Student: The target is an ArsR family transcriptional regulator from Bacteria candidate phyla: MSLAFKALSDPIRREILKKLKKRDLTPSELGLHFPISGPSLSHHLNILKTANLISADKQGQKIIYSLNTTVFYEILNNFLEGFK

The starting antibody Fv, with heavy (HC) and light (LC) chains each numbered sequentially: VH: EVQLVESGAEVKKPGASVKVSCKASGYNFTDFGMHWVRQAPGQRLEWMGWIGDFPGYTKYSQKFQDRVTITRDTSASTAYMELSSLRSEDTAIYYCARQLLSGIPRRGYSDDEDSEYWGQGTLVTVSS VL: QSALTQPASVSGSPGQSITISCTGTSSDVGGYEYISWFQQHPGKAPKLMLYDASNRPSGVSSRFSGSKSGNTASLTISGLQAEDEADYYCSSELPGARRVFGGGTKLTVL

Modelled complex:
Amino acid sequence: MSLAFKALSDPIRREILKKLKKRDLTPSELGLHFPISGPSLSHHLNILKTANLISADKQGQKIIYSLNTTVFYEILNNFLEGFK
Amino acid sequence: EVQLVESGAEVKKPGASVKVSCKASGYNFTDFGMHWVRQAPGQRLEWMGWIGDFPGYTKYSQKFQDRVTITRDTSASTAYMELSSLRSEDTAIYYCARQLLSGIPRRGYSDDEDSEYWGQGTLVTVSS
Amino acid sequence: QSALTQPASVSGSPGQSITISCTGTSSDVGGYEYISWFQQHPGKAPKLMLYDASNRPSGVSSRFSGSKSGNTASLTISGLQAEDEADYYCSSELPGARRVFGGGTKLTVL
């Protein structure tokens, strides 16, 4: 199973991606929207980052996550091409 | 324009329940969570709980978790807070507050999402 | 359970700057504190003045500024005006959507 399919299989991770579509967010800002522990959130973010669906950018002491839109749409397009 | 309109004042007896509604307009209701906060006369603000924009997610203050239930009806753009087993100490103004979307907006999204809008408050009086 | 400590009252004269402090402990609120400040006039709902310690929402005057250092956040109001007389609350938001309020500070404009 590809890393992308594993990353997208969880409803929390899909909601994280939905939020990152609208705004670039720190882990603290993301954590405000999910009733899960900090370690649980970090685990989800690691899975998404390992699949290259999100990027982490250091700005001073903060880490800002953003959706990797090129990769996200490439994964979707490759999936859809498989049904042509 | 964003508005949160709460239901009218209520007078209750000890042991009863109250359900306060909060009707939202002027934004996409399903994109935001909602906090519930109360304030007894002359007292500090007190957080009661939250319902997320992700279905099925709620979080309650430890103080209220045995008595509070927060729900929403997305088809009516309305959030609800129900407090059971009322006591005289529950006399307060009850507020709903739309959870803000902080962070850096990407293209096409407005900065009215970085504001927290509050309802006008609902006075609940519990007297014997 | 966690408490944020604010002074009970502060006062200032028109045109002055004043600062309201908000102190918590890292053990009480965790490592990902997200501090907000609210203004409340009598009989009115609170209004968000600052989020994430220093960010102003749209429509909030630049006379309101904020900072955070260690376990202490500060709200500064410059050019104090009569309409600034209100109660001010700090709030901490934690991962998992939890929120804690300070005890409030009454600002009097003399």

All structures and binding effects here are computed estimates that await testing by experiment.

For the first trial, would HC Asp53His help or hurt the interaction?

Tutor: Hurt, and badly, the prediction says. In CDR-H2, Asp53 forms a salt bridge with target Lys19, though it also lies near the like charge of target Glu15. The variant has no reliable pose, but losing the negative partner for the lysine is a plausible cause.

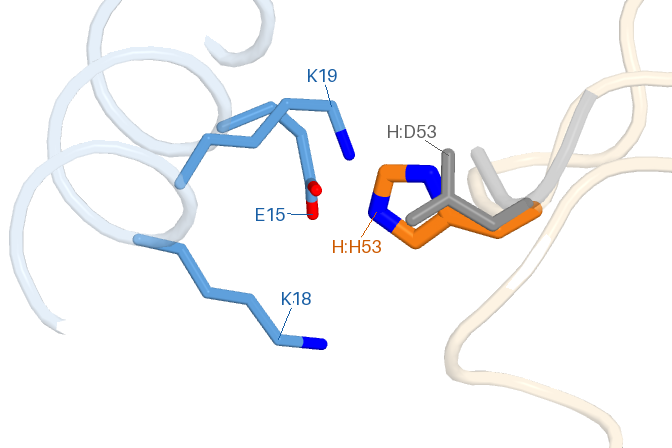
HC Asp53His laid onto the earlier design's pose, with the old side chain gray, the new one orange, and target Glu15, Lys18 and Lys19 blue. Dashes in these pictures mark polar contacts in a single prediction; the description keeps to bonds found in a majority of the models.

Student: Does binding survive HC Ser102Thr intact?

Tutor: Yes, predicted binding is about the same. Both small hydroxyl residues rest against target Glu29 from CDR-H3. The threonine's backbone adds a hydrogen bond to target Arg23, without evident benefit, so the starting sequence remains the working design.

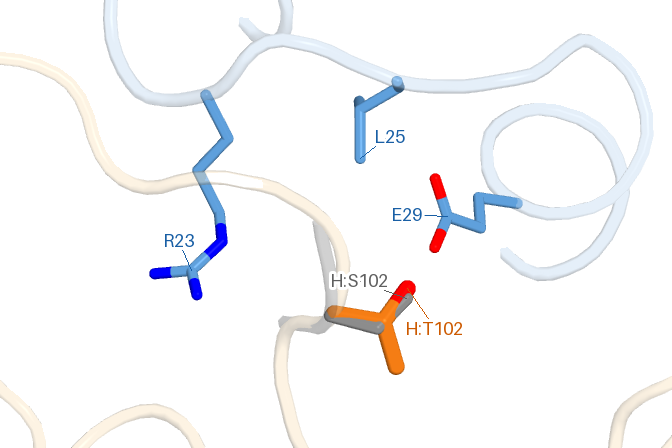
HC Ser102Thr with target Arg23, Leu25 and Glu29.

Student: Do HC Phe54Asn, Gln99Asn and Arg106Asp together tend to improve or spoil binding?

Tutor: They are predicted to spoil it severely. Originally, Phe54 lies against target Pro11 and Glu15, Gln99 hydrogen-bonds to the backbone of target Leu32, and Arg106 runs along target Lys21 to Arg23 and pairs with Asp24. The variant cannot be placed with confidence. Reversing the charge at HC 106 may create repulsion, but no change is isolated.

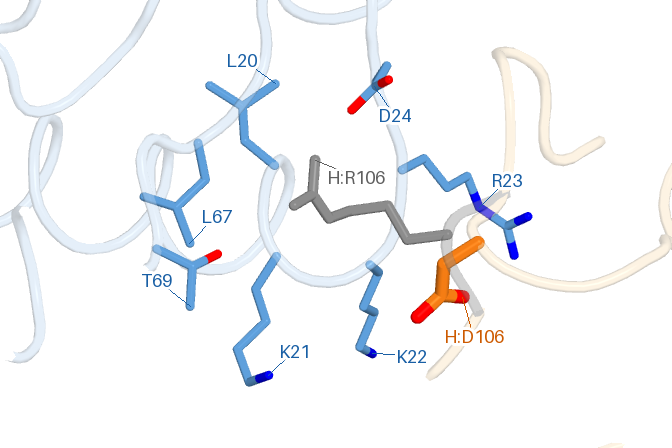
HC Arg106Asp with target Lys21, Lys22, Arg23 and Asp24.

Student: How does LC Tyr34Ile fare against the working design?

Tutor: About equally, as modelled. This CDR-L1 tyrosine touches target Glu29 and Leu32; isoleucine keeps both and adds Ser28. Elsewhere, HC Tyr57 leaves target Ile12 and LC Gly96 loses its bond to target Gly31. An aliphatic side chain seems adequate here, but it is not adopted.

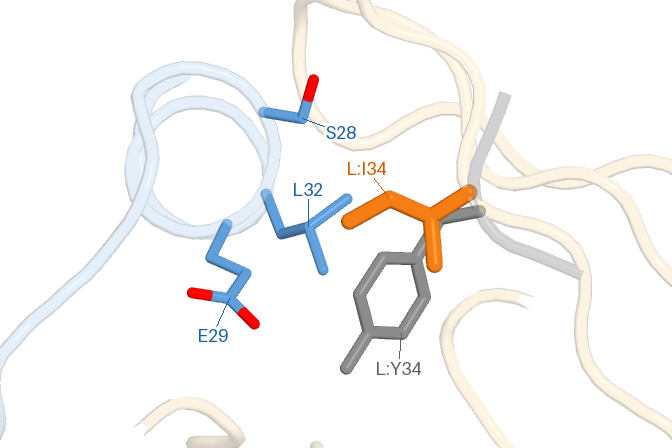
LC Tyr34Ile with target Ser28, Glu29 and Leu32.

Student: What would you anticipate from HC Asp31Gln and Gly103Leu with LC Gly96Glu?

Tutor: A steep decline in predicted binding. Asp31 in CDR-H1 makes a salt bridge with target Lys22, while the backbones of HC Gly103 and LC Gly96 bond to target Arg23 and Gly31, respectively. No dependable pose emerges afterward. The missing charge or crowding where the glycines sat could be responsible.

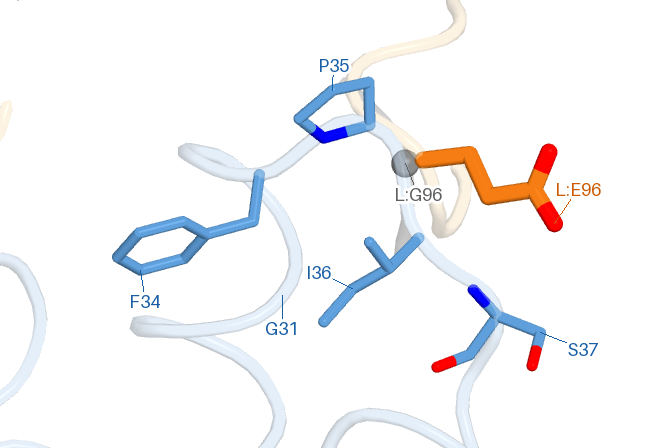
LC Gly96Glu with target Gly31, Phe34, Pro35 and Ile36.

Student: Would HC Leu100Ile help or hurt?

Tutor: Neither, really, in the prediction. Either isomer only grazes target His33 from CDR-H3, which may be why the branching matters little. LC Tyr34 loses contact with target Glu29, and the working design stays as it is.

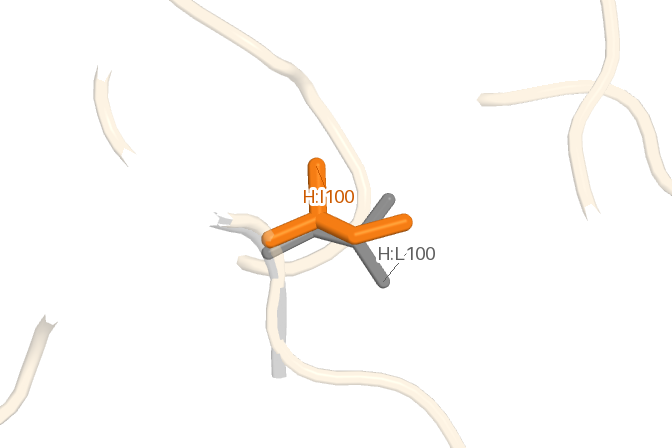
HC Leu100Ile, with no target residue near enough to draw.

Student: Does binding hold up after HC Tyr109Phe?

Tutor: Yes, it is computed to be essentially unchanged. Both rings lean on target Lys22 from CDR-H3, so the hydroxyl appears dispensable. With nothing gained, the tyrosine stays.

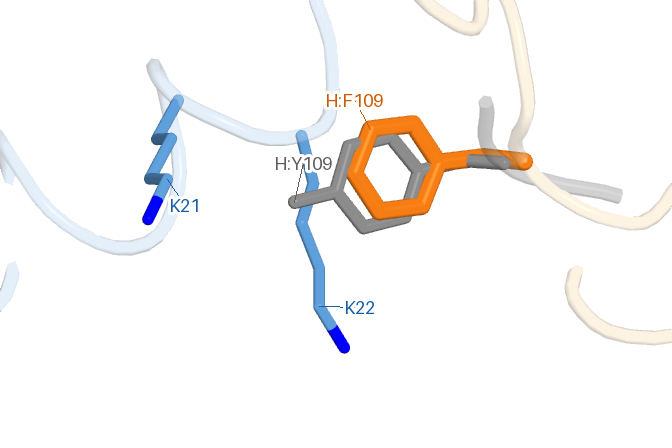
HC Tyr109Phe with target Lys21 and Lys22.

Student: Are HC Tyr57Ile, Ile104Arg and Arg106Tyr likely to improve or spoil binding?

Tutor: The prediction is that they spoil it greatly. Tyr57 in CDR-H2 covers target Ile12 and Pro35. Target Asp24 is held by the backbone of Ile104 and the charge of Arg106. The variant has no trustworthy pose; losing the ring or the salt bridge might explain that, as might the new arginine.

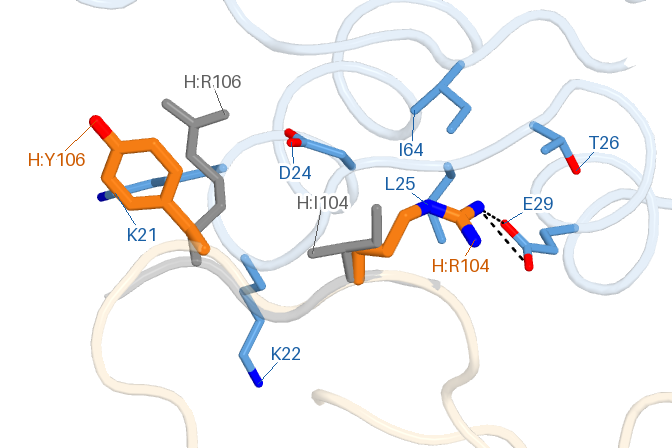
HC Arg106Tyr and Ile104Arg with target Lys21, Lys22, Asp24 and Glu29.

Student: How does a variant with HC Leu100Ile, HC Arg106Phe and LC Ala97Phe compare?

Tutor: It fares worse in the model. HC Phe106 still lies along target Lys21 to Arg23 and keeps the backbone bond to Lys22, but merely touches Asp24, with no salt bridge. In CDR-L3, Phe97 presses on target Gly31 and Leu32, which alanine only brushed, while LC Gly96 loses its backbone bond. HC Ile100 remains peripheral, and HC Ser102 gains a bond to target Glu29. The new contacts apparently do not repay the losses.

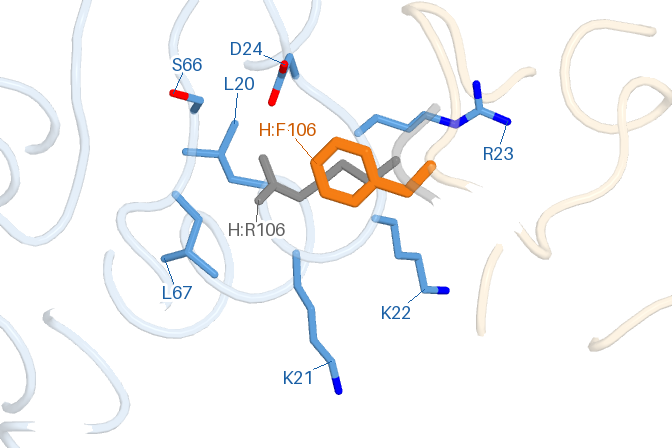
HC Arg106Phe with target Lys21, Lys22, Arg23 and Asp24.

Student: What outcome would you expect from HC Tyr57Asp, Gln99Pro and Arg106Leu?

Tutor: A large computed decline, with no convincing pose. Aspartate puts a charge where the ring met nonpolar target Ile12 and Pro35, proline cannot donate glutamine's hydrogen bond to target Leu32, and leucine cannot pair with target Asp24. Any of these could contribute.

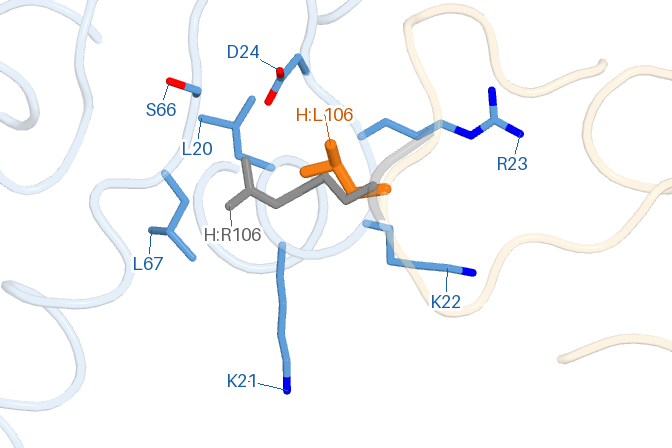
HC Arg106Leu with target Lys22, Arg23, Asp24 and Leu67.

Student: Would HC Phe54Asn and Asp111Glu with LC Ala97Pro help or hurt?

Tutor: Help, by prediction, and all three enter the working design. LC Pro97 settles against target Leu32, which alanine hardly reached, and may stiffen its loop. HC Asn54 gives up the ring's packing and only skims target Glu15 and Lys19, but HC Pro55 now meets target Glu15 and HC Tyr57 meets target Phe34. Neither acid at HC 111 makes a lasting contact. The credit cannot be divided, though Phe54Asn now looks a less likely cause of the decline when it accompanied Gln99Asn and Arg106Asp.

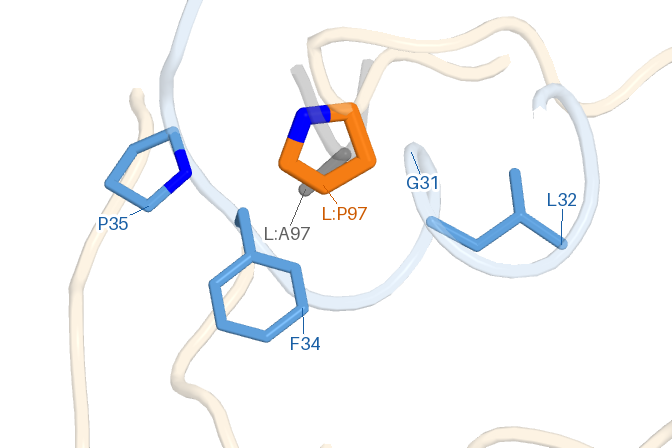
LC Ala97Pro with target Gly31, Leu32, Phe34 and Pro35.

Student: Does binding survive HC Ile104Asp intact?

Tutor: No, it is predicted to weaken sharply. The backbone bond to target Asp24 persists, but nearby HC Leu101 comes off target Arg23, and HC Ser102 loses its bond to that arginine and its packing against target Glu29. Repulsion between the new carboxylate and target Asp24 may unsettle CDR-H3.

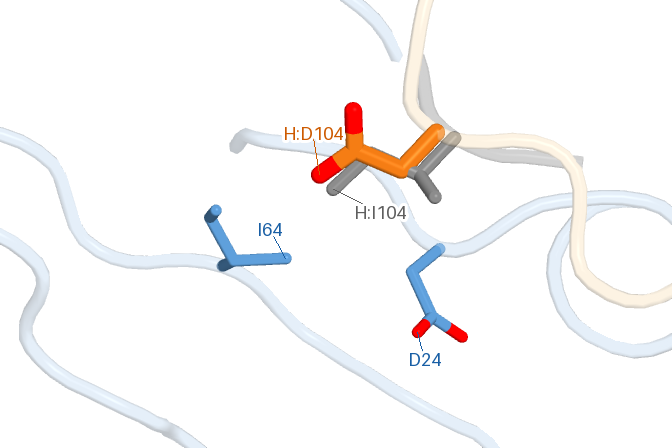
HC Ile104Asp with target Asp24 and Ile64.

Student: Does HC Thr58Phe tend to improve or spoil binding?

Tutor: It tends to improve predicted binding, and is carried forward. Old and new residues alike scarcely reach target Pro35, so direct contact does not explain it. The effect may pass through CDR-H2 neighbours: HC Trp50 gains contact with target Phe34, and HC Tyr57 replaces HC Pro55 against target Glu15.

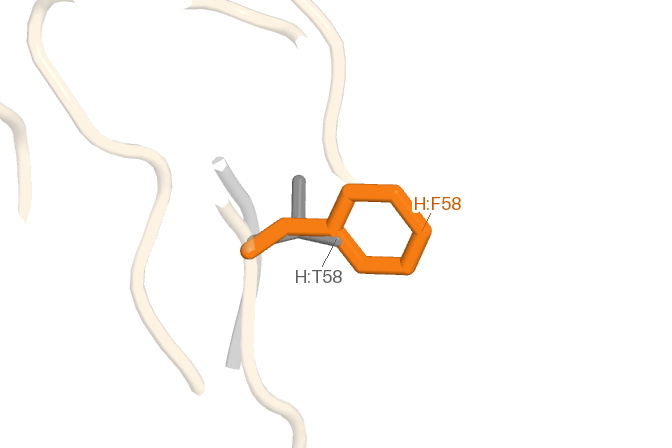
HC Thr58Phe, with no target residue close enough to show.

Student: How does HC Ser102Arg fare against the working design?

Tutor: Better, as computed, so it is kept. Arginine retains the backbone bond to target Arg23 and gives up serine's hydrogen bond to Glu29, but stretches across both Glu29 and Leu32. Elsewhere, HC Asn54 bonds to target Glu15 and LC Tyr34 to target Ser28, although HC Trp50, Gln99 and Gly103 shed contacts and HC Asp53 nears the like charge of target Glu15. Since threonine made no difference earlier, reach and positive charge near target Glu29 may be what counts, though no salt bridge appears.

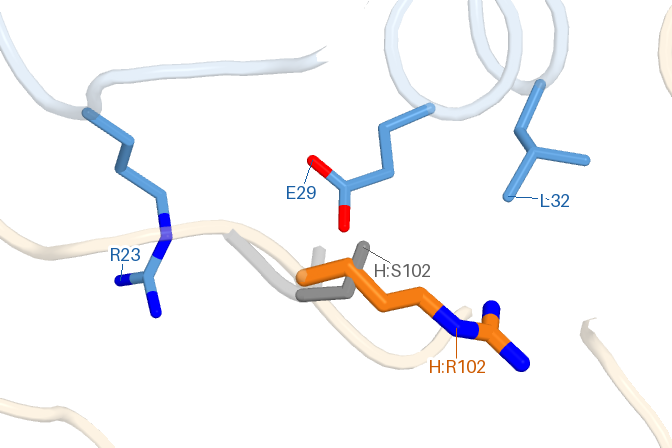
HC Ser102Arg with target Arg23, Glu29 and Leu32.

Student: If you tried LC Pro97Leu, what would you anticipate?

Tutor: A decline in modelled binding. Proline contacts just target Leu32, whereas leucine extends over His33, Phe34 and Pro35 too. HC Lys59 and Glu113 also gain contacts, yet HC Trp50 leaves target Pro35 and LC Pro95 leaves target Ser28 and Gly31. The larger side chain seems to win its contacts at its neighbours' expense.

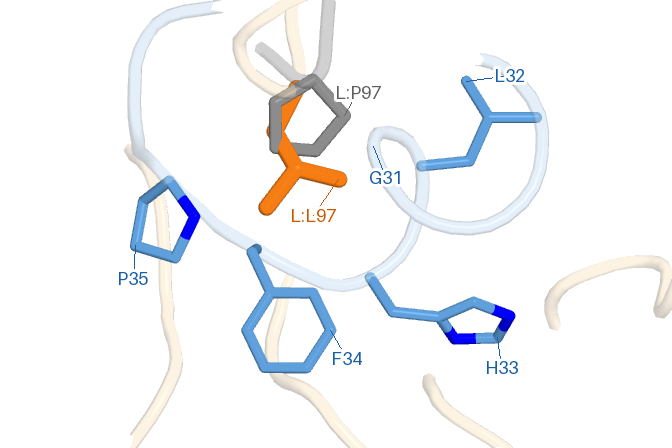
LC Pro97Leu with target Leu32, His33, Phe34 and Pro35.

Student: Would HC Gly103Ser help or hurt?

Tutor: Hurt, according to the prediction. Serine still hydrogen-bonds to target Arg23, but glycine's backbone bond is gone, and HC Arg106 loses its bond to the backbone of target Leu67. Glycine may permit a loop shape that even a small side chain disturbs.

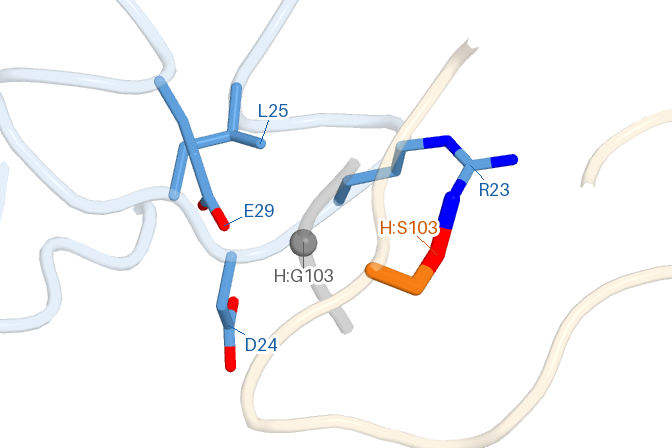
HC Gly103Ser with target Arg23, Asp24, Leu25 and Glu29.

Student: Does binding come through HC Gly103Val with LC Leu94Trp and Pro97Arg intact?

Tutor: No, predicted binding weakens greatly, and the pose shifts. The backbone at HC 103 bonds to target Glu29 instead of Arg23. LC Trp94 loses leucine's faint touch on target Leu32, while LC Arg97 bonds to the backbone of target Gly31 and spreads from Leu32 to Phe34 and Pro35. New polar contacts form elsewhere, but HC Leu101, Ile104 and Pro105 lose contacts with target Arg23 and Asp24. That loosened grip probably matters, whichever change causes it.

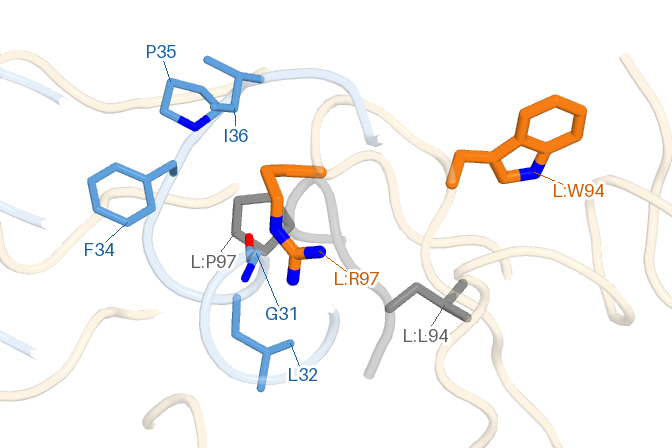
LC Pro97Arg and Leu94Trp with target Gly31, Leu32, Phe34 and Pro35.

Student: Is HC Tyr109Ala likely to improve or spoil binding?

Tutor: It seems to do neither in the model. Alanine loses the ring's contact with target Lys22, which suggests that this contact contributes little. The change is not carried forward.

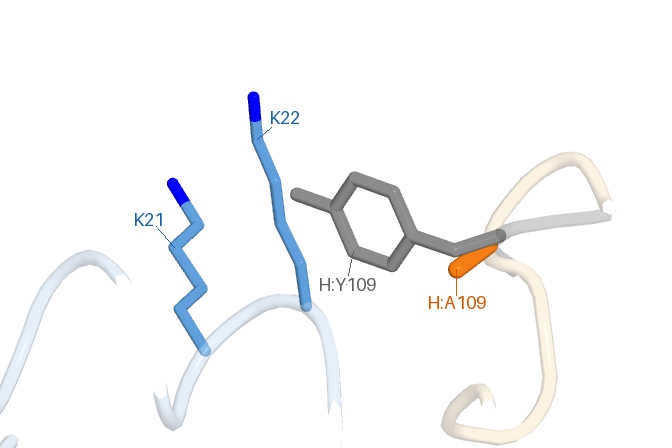
HC Tyr109Ala with target Lys21 and Lys22.

Student: Which design is best overall?

Tutor: The one carrying HC Phe54Asn, Thr58Phe, Ser102Arg and Asp111Glu with LC Ala97Pro. It has a confidently modelled interface and is predicted to bind far better than the start: VH: EVQLVESGAEVKKPGASVKVSCKASGYNFTDFGMHWVRQAPGQRLEWMGWIGDNPGYFKYSQKFQDRVTITRDTSASTAYMELSSLRSEDTAIYYCARQLLRGIPRRGYSEDEDSEYWGQGTLVTVSS VL: QSALTQPASVSGSPGQSITISCTGTSSDVGGYEYISWFQQHPGKAPKLMLYDASNRPSGVSSRFSGSKSGNTASLTISGLQAEDEADYYCSSELPGPRRVFGGGTKLTVL

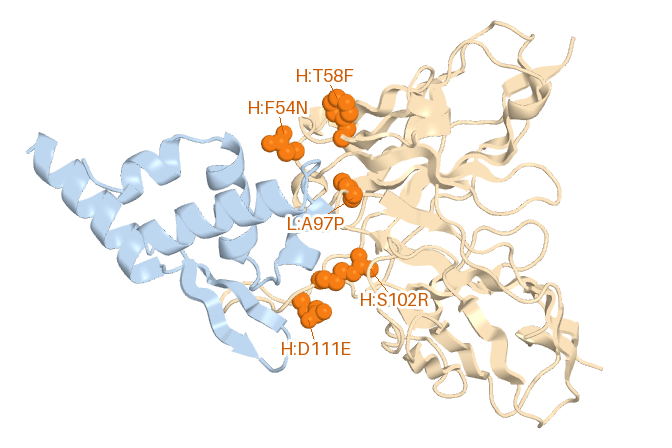
The whole final complex, with the target pale blue, the binder pale orange and side chains that differ from the start as orange spheres.

Student: What does this target want from a binder?

Tutor: The predictions favor a CDR-H3 whose backbone bonds to target Lys22, Arg23 and Asp24, with glycine at HC 103, isoleucine rather than an acid at 104, and arginines at 102 and 106, though 106 is never changed alone. They also favor keeping HC Asp53 opposite target Lys19 and, less certainly, HC Asp31 opposite target Lys22.

Around target Gly31 to Pro35, the favored design has a compact Pro95, Gly96 and Pro97 turn in LC, tyrosine or isoleucine at LC 34, a hydrogen bond from HC Gln99, and rings at HC 50 and 57. Phenylalanine at HC 58 seems to help indirectly, while HC 109 tolerates both a ring and alanine.

They argue against acid beside target Asp24, side chains at HC 103, and bulk at LC 97, where added contacts come with the loss of existing ones.